Side-chain changes in a nanobody designed against a UPF0235 protein

The target is the UPF0235 protein DCX07_04440 from Planctomycetota.

Target sequence: MRQQAGGVVVAVKAVPGASRDRVVGVLGDCLKIATSTAAEKGKANRALAAALADVLGVSPKSVELVSGPTSPRKEFLVTGLSADEARRRLTEA

Starting nanobody, numbered sequentially and not by an antibody scheme: QLQLVESGGGLVQAGGSMRLSCAASRNIEYFAVGWHRQAPGKQRELVAKIFYDLTSYADSVKGRFTISRDNTKNTVYLQMNSLKVEDTAVYYCAAHNHDTKERYWGQGTQVTVSS

Predicted starting complex, target first:
Amino acid sequence: MRQQAGGVVVAVKAVPGASRDRVVGVLGDCLKIATSTAAEKGKANRALAAALADVLGVSPKSVELVSGPTSPRKEFLVTGLSADEARRRLTEA
Amino acid sequence: QLQLVESGGGLVQAGGSMRLSCAASRNIEYFAVGWHRQAPGKQRELVAKIFYDLTSYADSVKGRFTISRDNTKNTVYLQMNSLKVEDTAVYYCAAHNHDTKERYWGQGTQVTVSS
């Protein structure tokens, strides 16, 4: 995860073929997120953003795709959240 | 639905090492898992957390404690090195499922560090 002013950039690797949208792995600071959404790439990107928002406990409005709209490797900006706080929330236990 | 059982606690001299285990009754690979501790008269505090390869530690234990997991045994470990008297507490394992928001706690294991 990469700290920026006003937020954190989170790298996401999209993984196809899940029965539900969820985080299925972490490699370094890159989250692997599986989606159940098929066909339309815009729907898949929205599902990934929603899954990321859910695991971080933020509004979907705070999550913006900033890189890789047609790539399995994407980056999302999560506004109002530091990299340290994002890590804390991902590991919330 | 999910049971967590801590083990490995006991009495240890300051400067010593100890490893705690948190055995889960089923696969917890996709859970975030953490160790918390509570000393007498104090609030329960986070010690260490793990989610896949991502780890996080309380400042008081950084460099001395290491959290790890073995998914083939449904077990998460806390390796505690360079133990101090102030590490004396009951240590609890917790697991959190991000999908369902369910959270589970173990019963705790006592760690006592003597000088």
């Amino acid at each position: 995860m990469r700290q920026q002013a006003g937020g954190v950039v989170v790298a996401v690797k999209a993984v196809p073929g899940a029965s539900r949208d969820r985080v299925v792995g972490v490699l370094g600071d890159c989250l692997k997120i599986a989606t159940s959404t098929a066909a339309e790439k815009g729907k898949a990107n929205r599902a990934l953003a929603a899954a990321l928002a859910d695991v971080l406990g933020v509004s979907p409005k705070s999550v913006e795709l900033v890189s890789g709209p047609t790539s399995p490797r994407k980056e999302f900006l999560v506004t109002g959240l530091s990299a340290d706080e994002a890590r804390r929330r991902l590991t919330e236990a | 639905q999910l049971q967590l059982v801590e083990s490995g606690g006991g009495l240890v001299q300051a400067g010593g090492s100890m490893r705690l285990s948190c055995a889960a009754s089923r696969n917890i690979e996709y859970f975030a898992v953490g160790w918390h501790r509570q000393a007498p008269g104090k609030q329960r505090e986070l010690v260490a957390k793990i989610f896949y390869d991502l780890t996080s530690y309380a400042d008081s234990v950084k460099g001395r404690f290491t959290i790890s997991r073995d998914n083939t045994k449904n077990t998460v470990y806390l390796q505690m090195n360079s133990l101090k008297v102030e590490d004396t507490a009951v240590y609890y394992c917790a697991a959190h499922n991000h999908d369902t928001k369910e959270r589970y706690w173990g019963q705790g294991t006592q760690v006592t560090v003597s000088s």

All structures and binding effects described here are computed, and none has been measured.

Candidate 1. Ser56Lys changes a serine in the binder's CDR2 that only grazes target Thr91. The bottom line is poorer predicted binding, so the starting design stays. The lysine also just brushes Thr91, while binder Tyr52 gains contact with target Val23 and loses its hydrogen bond to the backbone of target Val24. A positive charge may be unwelcome this near the target's Arg87 and Arg88.

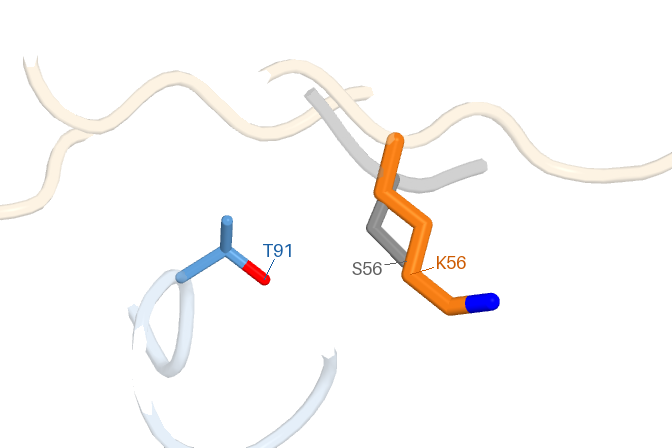
Ser56Lys beside target Thr91, with the old side chain in gray, the new one in orange and the target in blue. Only one of the repeated predictions is pictured each time, with dashes for its possible hydrogen bonds; the text goes by what most predictions agree on, which may be fewer bonds.

Candidate 2. Phe51Ile replaces a CDR2 ring that rests against target Val23, Val26, Leu90 and Thr91. As far as predicted binding goes, the change is highly detrimental. No reliable bound arrangement emerges. Phenylalanine spans a strand and a helix of the target, and the shorter, branched isoleucine probably cannot reach both.

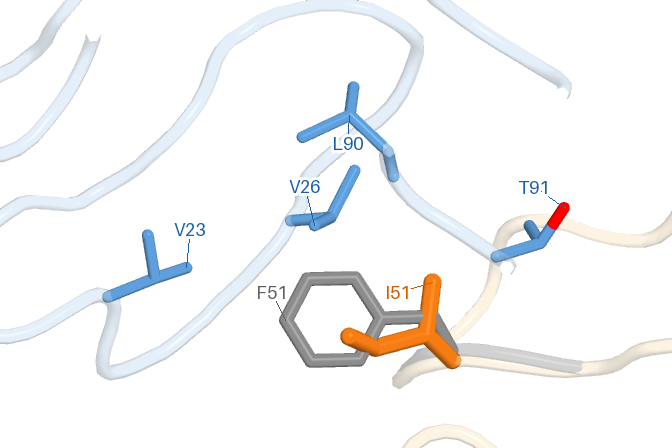
Phe51Ile laid onto the earlier design's pose, with target Val23, Val26, Leu90 and Thr91.

Candidate 3. Tyr52Leu alters the next CDR2 residue, which lies along target Val24, Gly25 and Val26 and hydrogen-bonds to the Val24 backbone. As a variant of the best design so far, it is predicted to be a much weaker binder. Its placement on the target is uncertain. Glycine leaves a strand's backbone exposed, and a flat ring likely covers that surface better than leucine can.

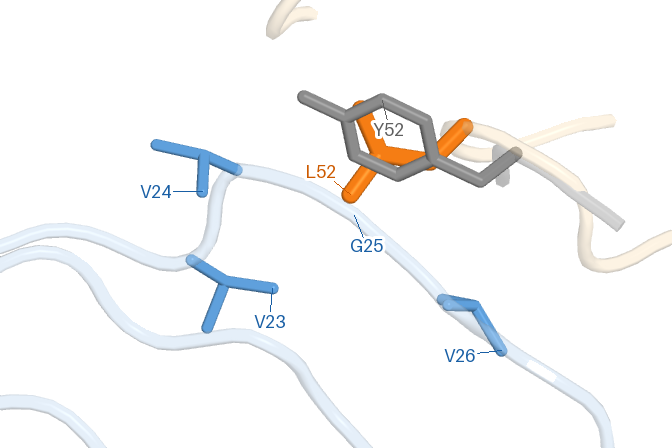
Tyr52Leu with target Val23, Val24, Gly25 and Val26.

Candidate 4. Tyr52Val puts a small, branched side chain in place of the same ring on target Val24 to Val26. This variant loses a great deal of predicted affinity. Again there is no dependable model of the complex. Together with the leucine result, this suggests that hydrophobicity alone is not enough at binder position 52.

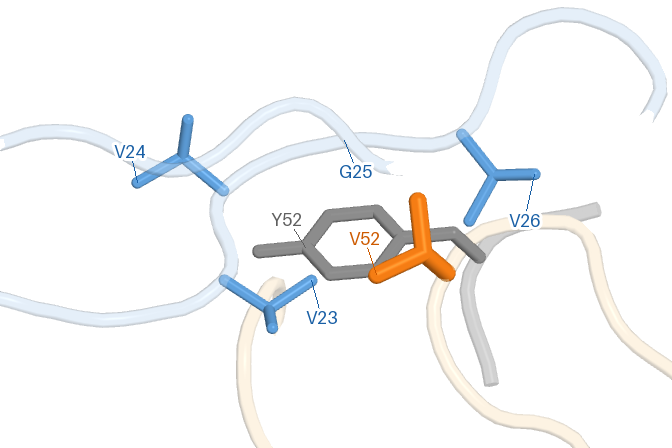
Tyr52Val beside the target strand from Val23 to Val26.

Candidate 5. Phe51Val shrinks the residue that bridges target Val23 and Val26 to Leu90 and Thr91. Against the best design so far, it is predicted to leave a far poorer binder. The nanobody cannot be placed with confidence. Like isoleucine, valine presumably leaves much of the ring's space unfilled.

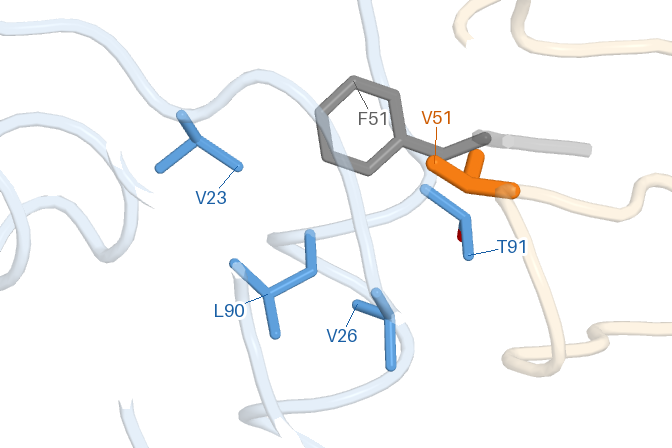
Phe51Val among target Val23, Val26, Leu90 and Thr91.

Candidate 6. Ala32Asn enlarges a CDR1 residue whose methyl group sits against target Thr91. The computed outcome is strongly negative for binding. With no trustworthy complex to inspect, one plausible reading is that the spot is too snug for an amide, which would also need hydrogen-bond partners once buried.

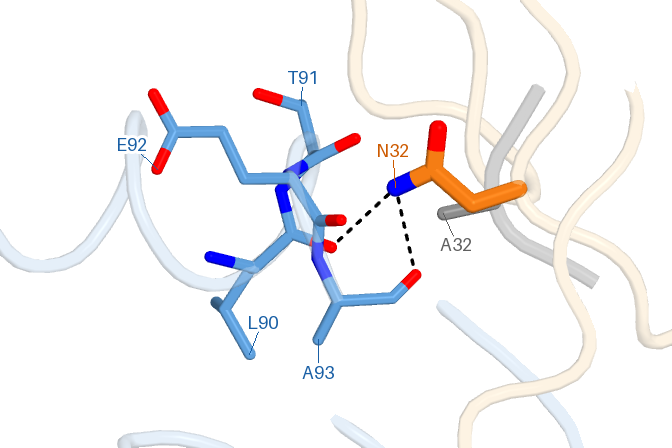
Ala32Asn with target Leu90, Thr91, Glu92 and Ala93.

Candidate 7. Gly34Tyr adds a large ring at a CDR1 position in marginal contact with target Ala93. The upshot is much poorer predicted binding. No convincing bound structure is found. A light contact need not mean spare room, and tyrosine may take up the space where the end of the target chain lies.

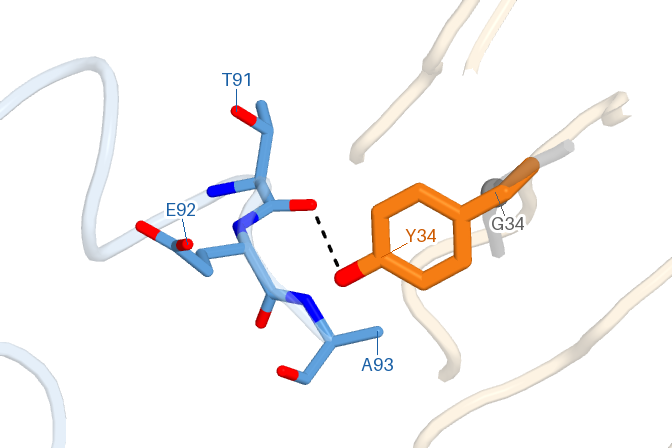
Gly34Tyr near target Thr91, Glu92 and Ala93.

Candidate 8. His98Arg changes a CDR3 residue that touches target Val55 and hydrogen-bonds to the backbone of target Leu90. For binding the target, it is predicted to be severely detrimental. The model settles on no clear binding geometry. Arginine can donate hydrogen bonds too, but its length probably carries the donor groups beyond the place that histidine reaches.

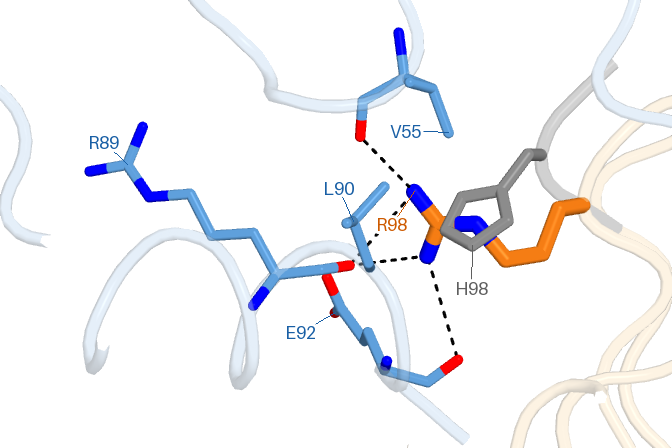
His98Arg with target Val55, Arg89, Leu90 and Glu92.

Candidate 9. Thr55Lys replaces a binder CDR2 threonine that just brushes target Arg87. The variant is expected to bind about as well as the best design so far, and it is not carried forward. The lysine makes no lasting contact with the target, so it probably points into solvent, where its charge matters little.

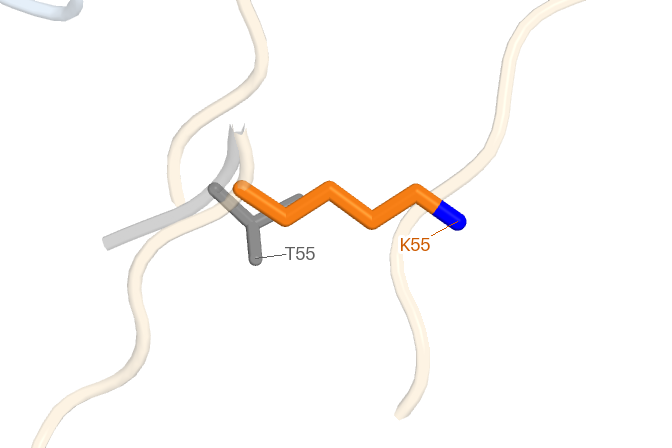
Thr55Lys, with no target residue close enough to be drawn.

Candidate 10. Ser56Met returns to the CDR2 serine that skims target Thr91. This variant gains predicted affinity and becomes the best design so far. Methionine lies against target Arg87 and Arg88. Elsewhere, binder Asp53 and His96 pick up packing with target Val26 and Glu92 respectively, and binder Lys49 loses touch with target Ala93. Arginine has a hydrocarbon stem beneath its charged tip, and a flexible, neutral side chain can likely use that surface without the repulsion that lysine would meet.

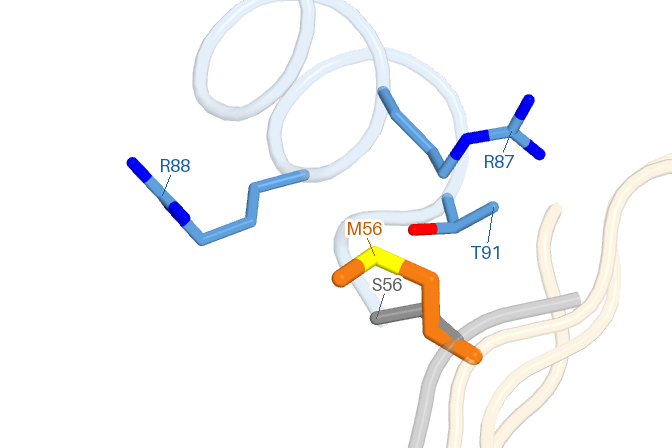
Ser56Met with target Arg87, Arg88 and Thr91.

Candidate 11. Tyr52Phe removes the hydroxyl from a residue that, in the Met56 design, covers target Val23 to Val26 and hydrogen-bonds to the backbone of Val23 and Val24. The change is predicted to make a better binder, and it is kept alongside Ser56Met. Phenylalanine covers the same four residues without those hydrogen bonds. Binder Tyr30 now meets target Val24, while binder Asp53 eases off target Val26. The ring seems to be what matters here, and the hydroxyl's bonds may not have repaid the cost of taking it out of water.

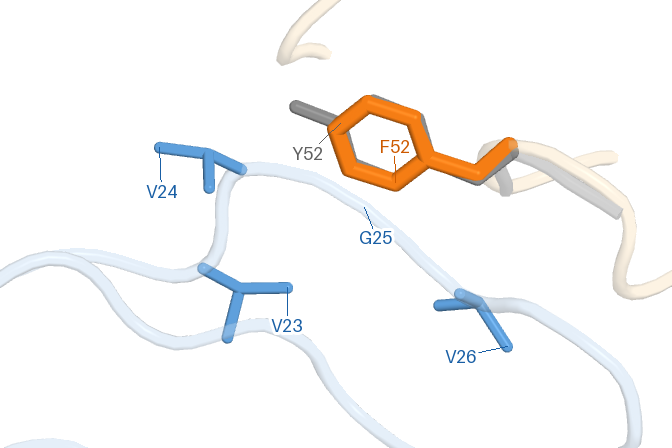
Tyr52Phe along target Val23, Val24, Gly25 and Val26.

Candidate 12. Lys49Trp replaces a CDR2 lysine that hydrogen-bonds to target Thr91, packs against it, and also bonds to the backbone of target Arg88. Compared with Tyr52Phe/Ser56Met, the computed outcome is sharply negative for binding. Tryptophan contacts target Thr91 and Glu92, and binder Met56 reaches Thr91, but both lysine bonds are gone. Binder His36 and His96 also lose their bonds to the backbone of target Ala93 and Glu92, and binder Arg103 stops packing against Ala93. The bulky ring appears to disrupt a polar network that holds the target's tail.

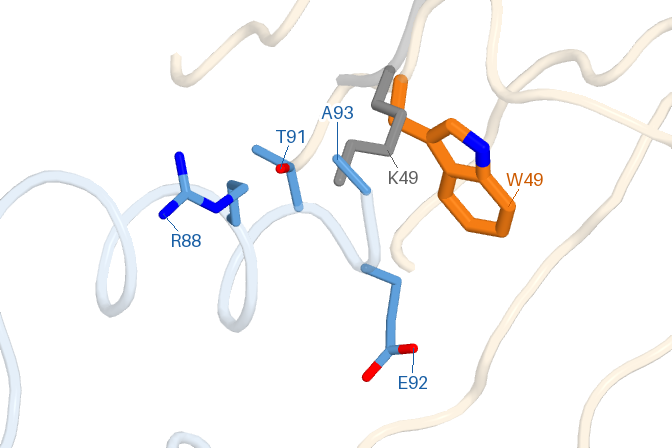
Lys49Trp with target Arg88, Thr91, Glu92 and Ala93.

Candidate 13. Ala94Leu extends a binder CDR3 residue that scarcely reaches target Ala93. On balance, predicted binding is essentially unaffected, and alanine stays. Leucine does pack against target Ala93, as binder Lys49 and His96 now do, but binder Arg103 gives up both its packing and its hydrogen bond there. The gains and losses plausibly cancel.

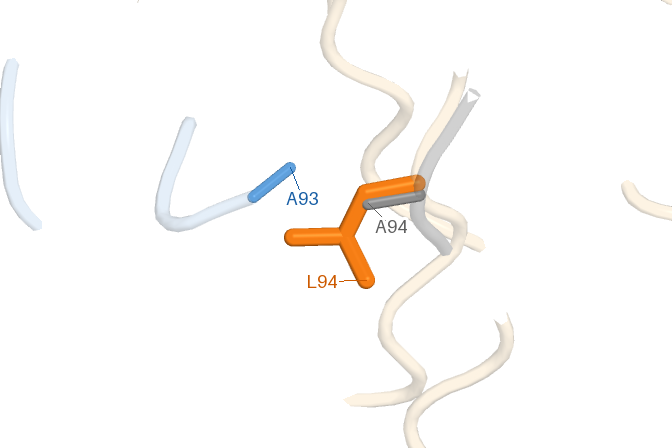
Ala94Leu beside target Ala93.

Candidate 14. His98Phe swaps one ring for another where the binder now rests on target Val55 and Leu90 and bonds to the Leu90 backbone. In terms of predicted binding, the swap is very harmful. The complex cannot be modelled with confidence. Phenylalanine has no ring nitrogen to offer a hydrogen bond, which suggests that histidine supplies more than a flat surface.

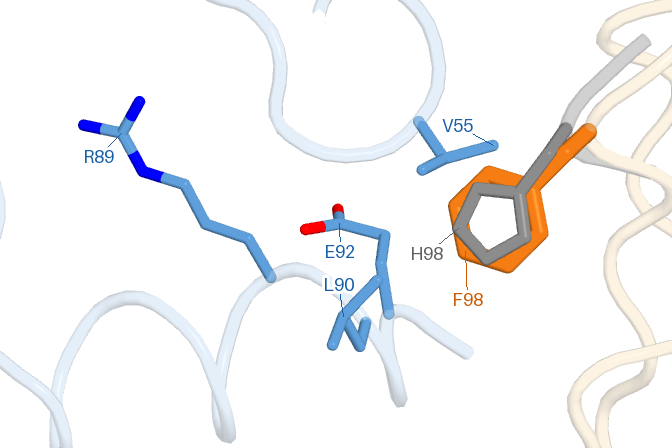
His98Phe with target Val55, Arg89, Leu90 and Glu92.

Candidate 15. Asp53Tyr changes a CDR2 residue in glancing contact with target Val26 and Leu27. Relative to the best design so far, it is predicted to be a weaker binder and is set aside. Tyrosine only grazes Val26, and the contacts do not explain the loss.

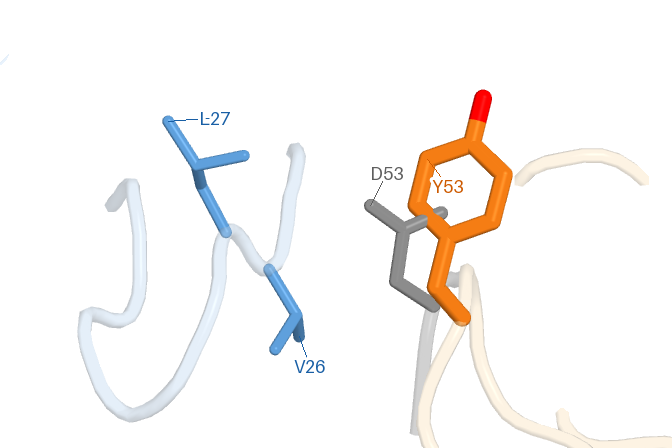
Asp53Tyr near target Val26 and Leu27.

Candidate 16. His98Val puts a small hydrophobic residue in place of the histidine that engages target Val55 and Leu90. The variant's computed affinity falls steeply. No credible bound structure results. Three quite different replacements have now fared alike, so the site probably needs histidine's combination of compact shape and a well-placed hydrogen-bonding nitrogen.

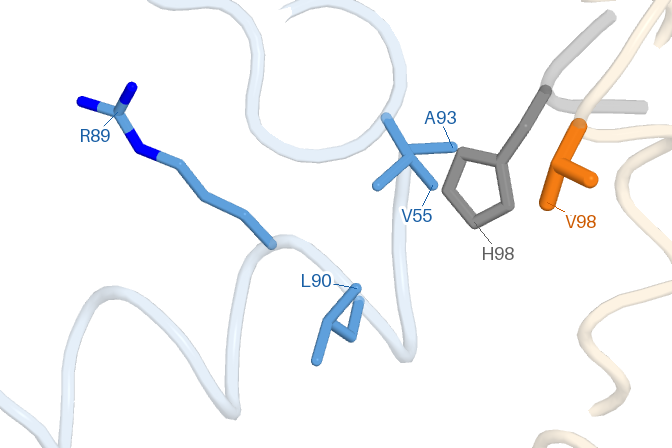
His98Val with target Val55, Arg89, Leu90 and Ala93.

Candidate 17. Leu54Tyr enlarges a binder CDR2 residue nestled against target Val26, Arg87, Leu90 and Thr91. Against the best design so far, it is predicted to leave a much poorer binder. Tyrosine keeps target Val26 and Leu90 but trades Arg87 and Thr91 for Met1 and Leu31, and binder Phe51 loses its contact with Val26. The longer side chain seems to fit only by pointing elsewhere and disturbing an important neighbor.

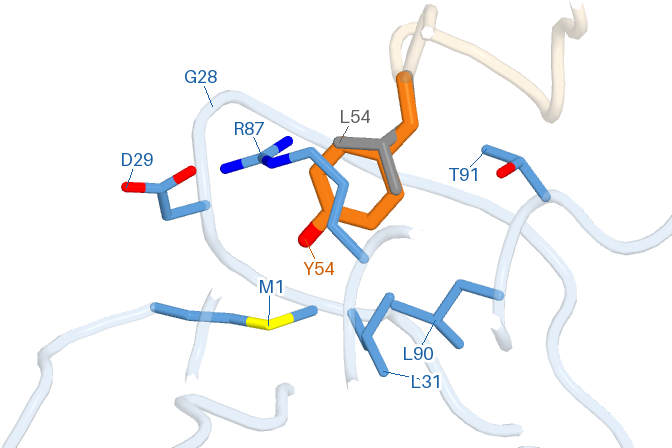
Leu54Tyr with target residues including Met1, Leu31, Arg87, Leu90 and Thr91.

Candidate 18. His96Trp replaces a CDR3 histidine that hydrogen-bonds to the backbone of target Glu92. The computed outcome is positive for binding, and the change joins Tyr52Phe/Ser56Met in the best design so far. Tryptophan packs against Glu92 in place of that bond. Binder Lys49 gains a bond to the backbone of target Thr91 and contact with target Ala93, while binder Asp99 and Arg103 lose packing against target Arg22 and Ala93 respectively. The broad indole may help seat the target's tail against the lysine.

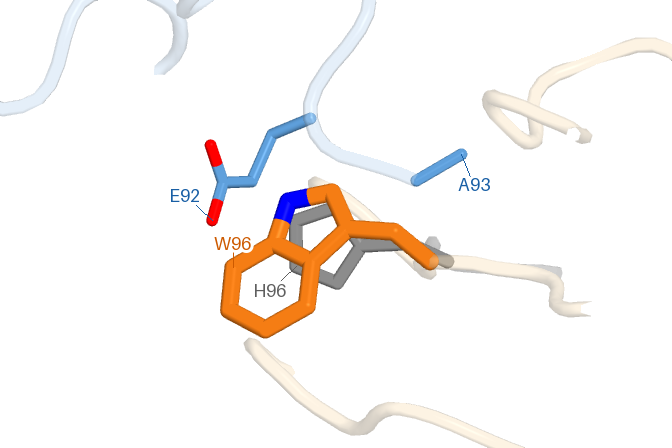
His96Trp beside target Glu92 and Ala93.

Candidate 19. Trp96Arg exchanges the indole lying on target Glu92 for a positively charged side chain. The net result is poorer predicted binding, so tryptophan stays. Arginine still packs against Glu92 but forms no salt bridge with it, and binder Arg103 regains packing with target Ala93. Binder Lys49 loses the two contacts it gained with tryptophan, which supports the idea that the large ring helps to position the tail.

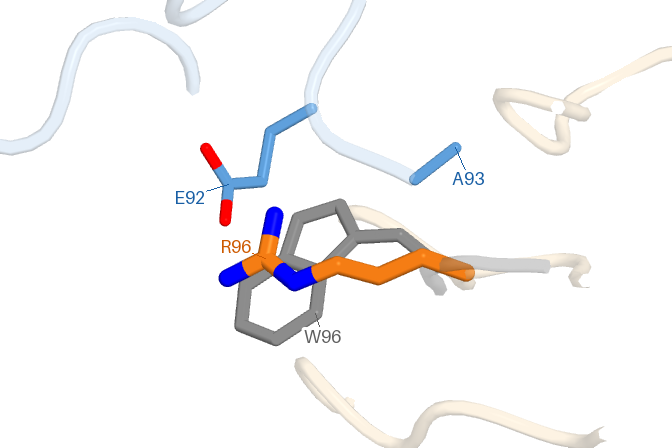
Trp96Arg beside target Glu92 and Ala93.

The best design overall is Tyr52Phe/Ser56Met/His96Trp, which is predicted to bind far better than the starting nanobody and has a confidently modelled interface.

Its sequence: QLQLVESGGGLVQAGGSMRLSCAASRNIEYFAVGWHRQAPGKQRELVAKIFFDLTMYADSVKGRFTISRDNTKNTVYLQMNSLKVEDTAVYYCAAWNHDTKERYWGQGTQVTVSS

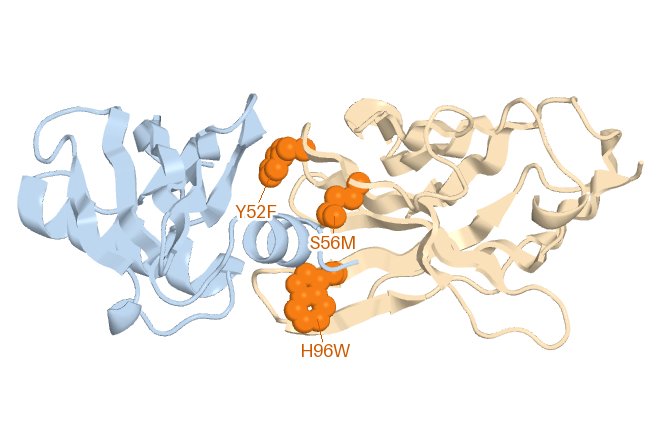
The whole final complex, with the target in pale blue, the binder in pale orange and the side chains that differ from the start as orange spheres.

What does this target want from a binder? The predictions favor a hydrophobic CDR2 laid across the target's Val23 to Val26 strand and its Arg87 to Thr91 helix. Binder positions 51 and 52 do best with aromatic rings, with phenylalanine preferred to tyrosine at 52. Leucine suits binder position 54, and the long, neutral methionine at 56 extends the packing onto the target's arginines.

Around the target's last residues, Leu90 to Ala93, the predictions favor small side chains at binder positions 32 and 34, the hydrogen bonds of Lys49 and His98, and a broad tryptophan at 96. In the final model, binder His36 and Arg103 also bond to this tail, binder Asp99 pairs with target Arg20 and Arg22, and binder Lys101 pairs with target Asp54, although no candidate tests these four positions.

The predictions argue against aliphatic replacements for the binder's rings at 51 and 52, added bulk at 32, 34, 49 or 54, tyrosine at 53, lysine at 56, arginine in place of Trp96, and every replacement tried for His98. Lysine at binder position 55 and leucine at 94 are tolerated but bring no predicted gain.